# Tuning a minibinder against RsfS

Our target is the ribosomal silencing factor RsfS from Gammaproteobacteria.

Target sequence: MAALVVAAVDDRKGVDPVALDVSELTELTDTMVIVTGTSNRHVKAIVDNVLVAAKRSGAEILGTEGREQNDWVLIDLADVVVHVMSTEARRFYDLERLWEQPEQSVGQASASKAGAQDGSLSH

Starting binder: NLEKFFKMFSKAFRILFKFFIRRIEYSGGKGADPIIEEFIKLLPKFLRILDEKFIEELEEELKNQ

Every structure and outcome here is a computed prediction rather than a measurement.

## A12G/K53R

In predicted binding, the A12G/K53R mutant outperforms the starting design and becomes our baseline. In binder helix 1, Gly12 trades alanine's packing against target Trp72 and Tyr93 for a backbone hydrogen bond to Tyr93. In helix 2, Arg53 keeps lysine's contact with target Phe92, adding hydrogen bonds to the Arg91 and Phe92 backbone and a salt bridge to Asp94. Either substitution could be responsible.

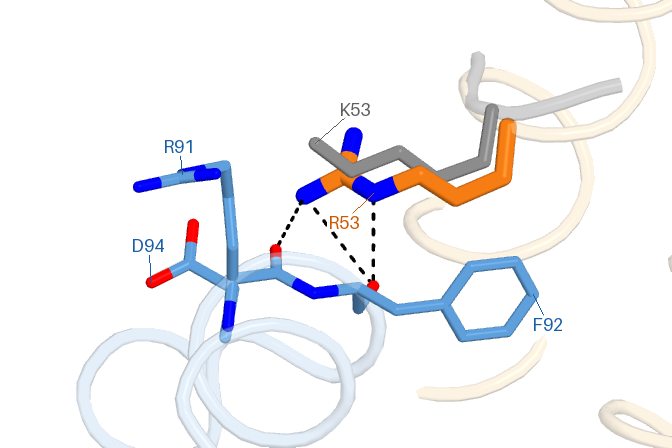
K53R beside target Arg91, Phe92 and Asp94, with the old side chain gray, the new one orange and target residues blue. Throughout, dashed lines are the polar contacts of just the one model drawn; some don't hold up in repeat predictions, and the text doesn't count them.

## G12M/I15V

Against that baseline, G12M/I15V ranks lower for predicted binding. Met12 touches target Trp72 and Tyr93 but gives up the backbone hydrogen bond. One turn along, the shorter Val15 keeps target Trp72 and Leu74 while losing Glu65 and Gly66.

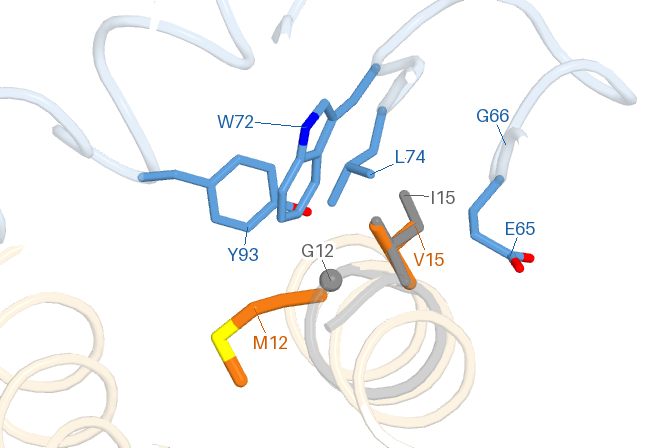
I15V and G12M with target Glu65, Gly66, Trp72, Leu74 and Tyr93.

## K11R/L42V

Carrying K11R/L42V, the modelled complex appears more stable, so we keep both substitutions. Arg11 retains the salt bridge to target Asp71 and rests against Gln69, where lysine made a hydrogen bond. Val42, like leucine, meets target Leu98 and Trp99. Elsewhere, binder Glu38 and Phe46 reach target Trp99 and Trp72 respectively, so the benefit may be indirect.

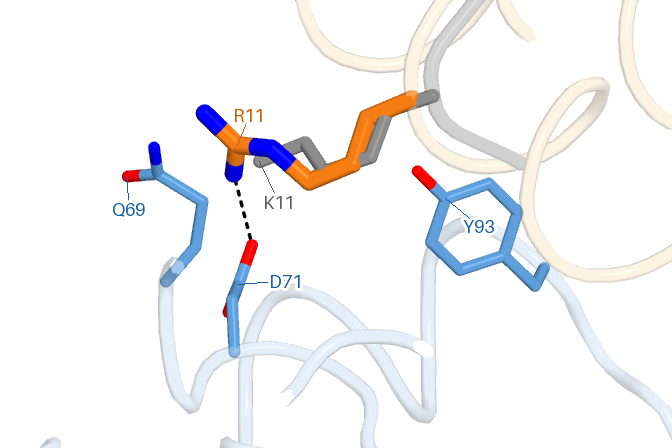
K11R with target Gln69, Asp71 and Tyr93.

## F9M/G12Y/I49F

Computed binding for F9M/G12Y/I49F falls far below the baseline. Met9 gains packing against target Phe92, and Tyr12 swaps glycine's hydrogen bond for contact with target Trp72, Tyr93, Leu95 and Leu98. In helix 2, Phe49 holds target Tyr93 but loses Asp94 and Arg97. Perhaps the new rings are too bulky for a close fit.

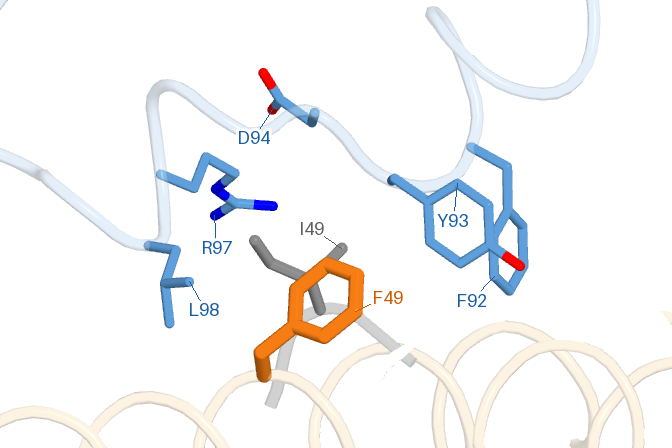
I49F with target Phe92, Tyr93, Asp94, Arg97 and Leu98.

## F9Y/G12I/F19L

F9Y/G12I/F19L ranks far below the baseline for predicted binding. Tyr9 finds no lasting partner, and Ile12 forfeits the hydrogen bond to target Tyr93. Now consider Phe19 in helix 1: its ring spans target Leu28, Leu74, Asp76 and Val81, whereas leucine reaches only Val81.

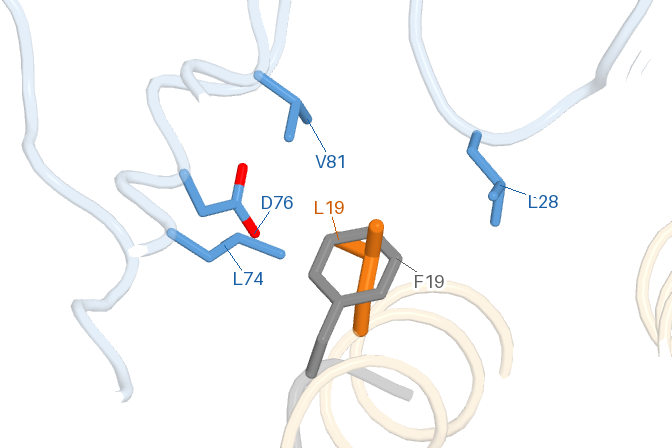
F19L with target Leu28, Leu74, Asp76 and Val81.

## F19Y/I40L

With F19Y/I40L, the modelled complex looks about as stable as the baseline, which stays. Tyr19 covers the same target residues as phenylalanine, suggesting that either ring fits. Position 40, in helix 2, makes no lasting target contact either way.

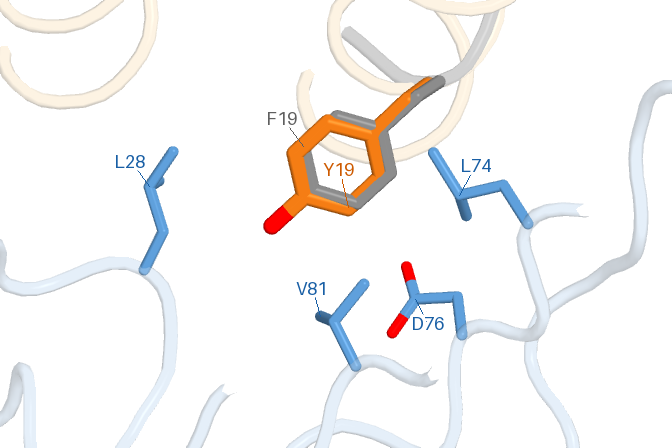
F19Y with target Leu28, Leu74, Asp76 and Val81.

## G12L/F19L/E38V

G12L/F19L/E38V is predicted to bind far less well than the baseline. This mutant cannot be placed reliably, so we can only say what is at risk: Gly12's close approach, Phe19's packing, and the hydrogen bonds from Glu38 in helix 2 to target Thr26 and Trp99.

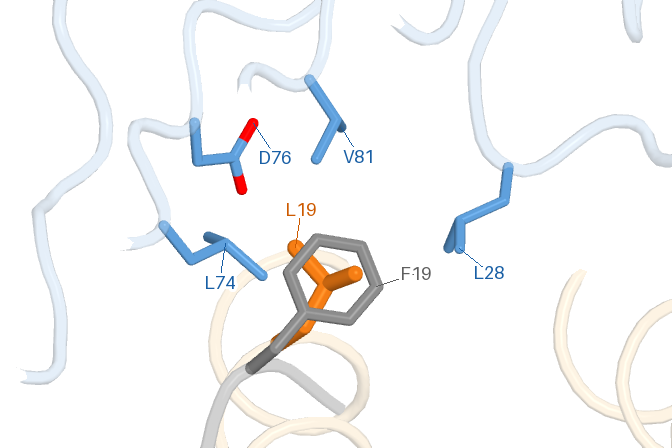
F19L with target Leu28, Leu74, Asp76 and Val81.

## M8K/R22G/Y26A

Set against the baseline, M8K/R22G/Y26A ranks lower for computed binding. All three lie in helix 1. Lys8 gains a salt bridge to target Glu88 but loses methionine's packing against Tyr93. Gly22 gives up target Gly63 and the salt bridge to Glu65, while Ala26 lets go of target Glu60. The new charge pair apparently cannot cover those losses.

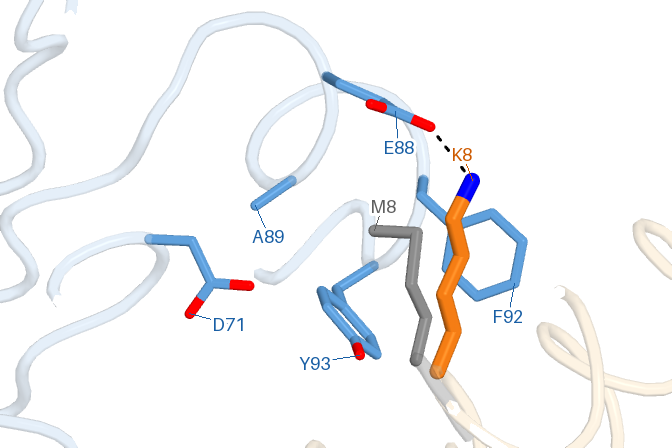
M8K with target Glu88, Phe92 and Tyr93.

## M8I/V42D/R53Y

With M8I/V42D/R53Y, the predicted complex appears far less stable, and no trustworthy arrangement emerges. Asp42 would bring a charge against nonpolar target Leu98 and Trp99, Tyr53 lacks arginine's hydrogen-bonding head, and Ile8 is less flexible than methionine. Any of these might contribute.

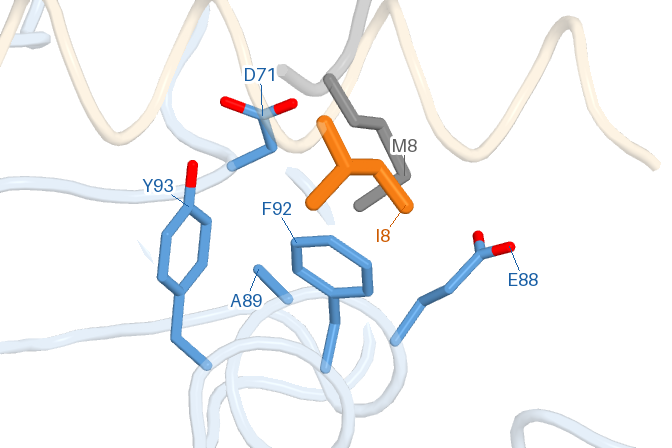
M8I with target Glu88, Phe92 and Tyr93.

## F19M/F20W/E38L

Expected binding for F19M/F20W/E38L trails the baseline by a wide margin. The binder loses its ring at 19, enlarges the ring facing target Leu28, and sheds Glu38's hydrogen-bonding group. Its placement is too uncertain for contacts to explain the drop.

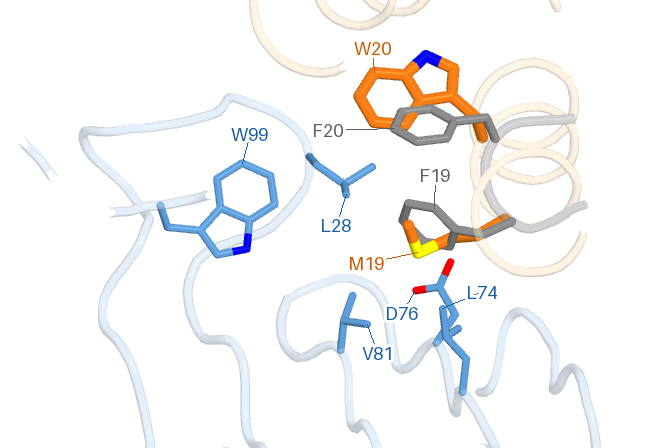
F19M and F20W with target Leu28, Leu74, Asp76, Val81 and Trp99.

## K18A/F19P/I49K

K18A/F19P/I49K ranks far beneath the baseline in predicted binding. Without a dependable structure, we reason from chemistry. Ala18 removes the chain lying against target Glu65, Pro19 probably disrupts helix 1, and Lys49 would put a positive charge near target Arg97.

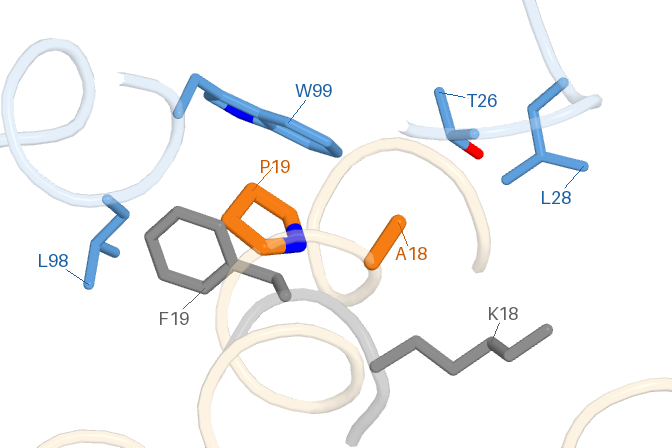
F19P and K18A, with the old binder laid onto the new pose, and target Thr26, Leu28, Leu98 and Trp99.

## K18N/Y26A

Carrying K18N/Y26A, the computed complex seems about as stable, and the baseline stays. Asn18 adds a hydrogen bond to target Glu65, which lysine only leaned against, while Ala26 loses target Glu60 and Leu62. The effects may cancel, or both may be small.

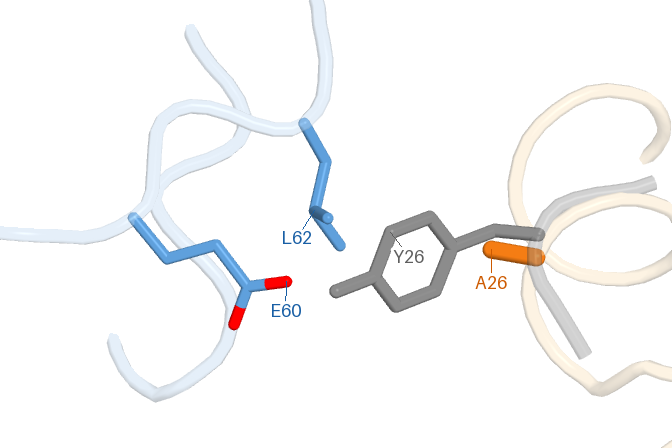
Y26A with target Glu60 and Leu62.

## K18N/P34R/F39Y

In predicted binding, K18N/P34R/F39Y outperforms the baseline and replaces it. Asn18 again hydrogen-bonds to target Glu65. In helix 2, Arg34 forms a salt bridge with target Glu27, which proline only grazed, and position 39 stays off the interface. The new polar contacts are a plausible cause, though no mutant isolates them.

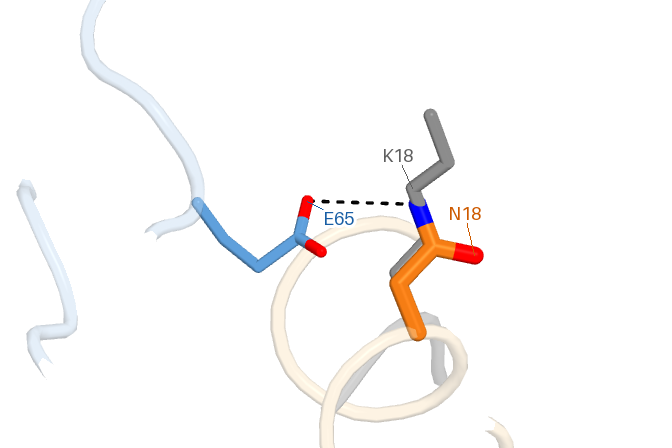
K18N with target Glu65.

## R23S/E38I

Against this new baseline, R23S/E38I ranks far lower for modelled binding. Notice how much Arg23 does from helix 1: it pairs with target Asp76, lies against Leu62 and hydrogen-bonds to the backbone of Leu28 and Ala78. Serine hardly reaches that surface. Ile38 keeps its packing but cannot hydrogen-bond to target Thr26.

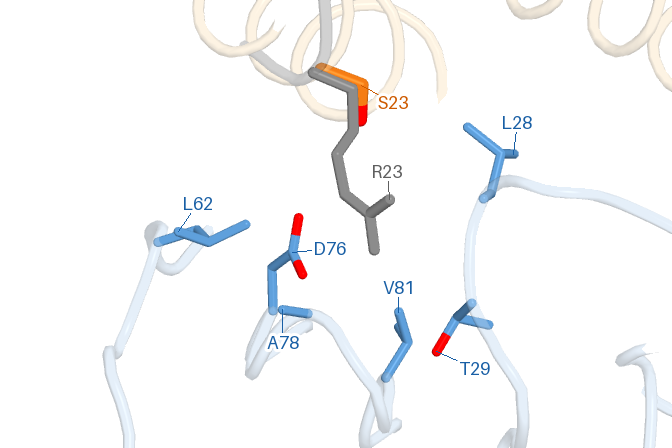
R23S with target Leu28, Leu62, Asp76 and Ala78.

## F20Y/E37K

With F20Y/E37K, predicted stability is about level, so neither substitution is kept. Tyr20 meets target Leu28 just as phenylalanine does, and the charge reversal at 37, in helix 2, lies outside the interface.

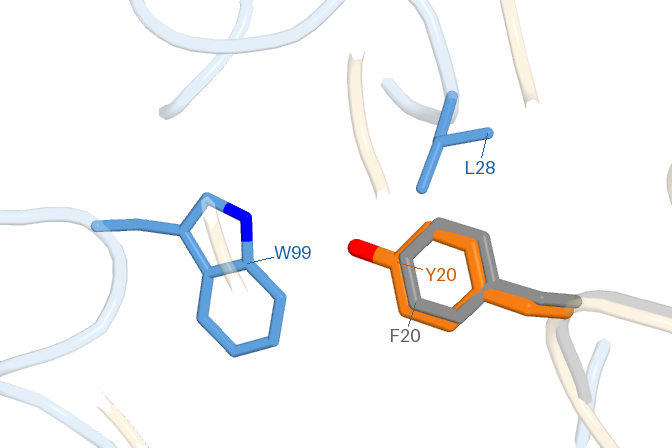
F20Y with target Leu28 and Trp99.

## M8W/R53A

M8W/R53A falls far short of the baseline in computed binding. Trp8 keeps methionine's contacts and adds target Ala89. Ala53 still touches target Phe92 but loses the backbone hydrogen bonds and the Asp94 salt bridge, while binder Ile49 slips off target Tyr93 and Asp94. We might suspect the missing arginine, but tryptophan's bulk could also matter.

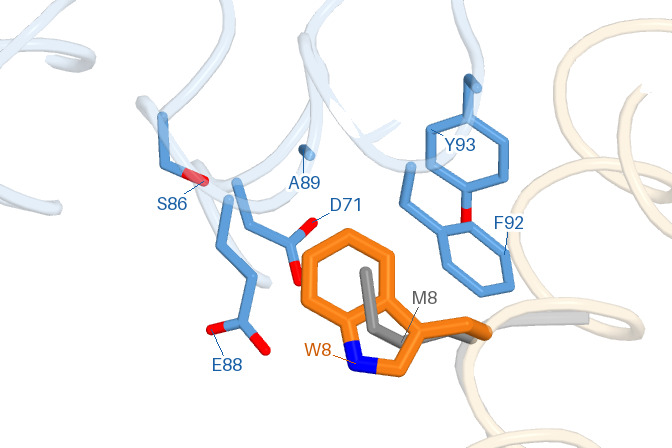
M8W with target Glu88, Ala89, Phe92 and Tyr93.

## F9A/S10E/F19Y

F9A/S10E/F19Y ranks above the baseline for predicted binding, and we keep all three helix 1 substitutions. Ala9 only brushes target Phe92, Glu10 has no lasting partner, and Tyr19 preserves the packing against target Leu74, Asp76 and Val81. The contacts do not explain this gain.

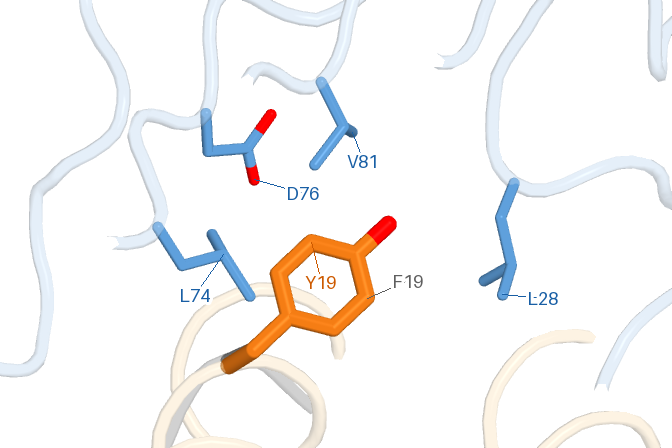
F19Y with target Leu28, Leu74, Asp76 and Val81.

## F9A/S10E/K11R/A12G/K18N/F19Y/P34R/F39Y/L42V/K53R

Together, the retained substitutions give our best design, predicted to bind far better than the start, with a confidently modelled interface.

Final binder: NLEKFFKMAERGFRILFNYFIRRIEYSGGKGADRIIEEYIKVLPKFLRILDERFIEELEEELKNQ

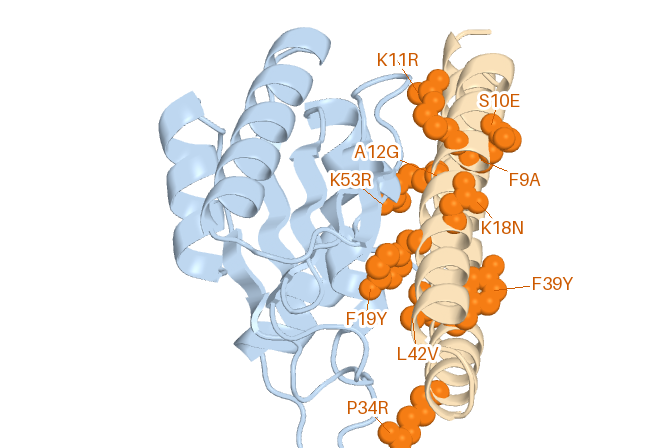
The final complex, with the target pale blue, the binder pale orange and side chains that differ from the start as orange spheres.

So what does RsfS want? Substitutions always came in groups, so these preferences are inferences. Along binder helix 1, the predictions favor Met8 against target Phe92 and Tyr93, tiny Gly12 beside Tyr93, Ile15 against target Trp72, and phenylalanine or tyrosine at 19 over target Leu74 and Val81. Around that core, binder Arg11, Arg22 and Arg23 pair with target Asp71, Glu65 and Asp76, and binder Asn18 adds a hydrogen bond.

Along helix 2, they favor Arg34 near target Glu27, Glu38 hydrogen-bonding to target Thr26, aliphatic side chains at 42 and 49, and Arg53 reaching the target backbone. They disfavor mutants that put bulk at 12, remove the ring at 19, make 38 nonpolar, add charge at 42 or 49, or give up the arginines at 22, 23 or 53.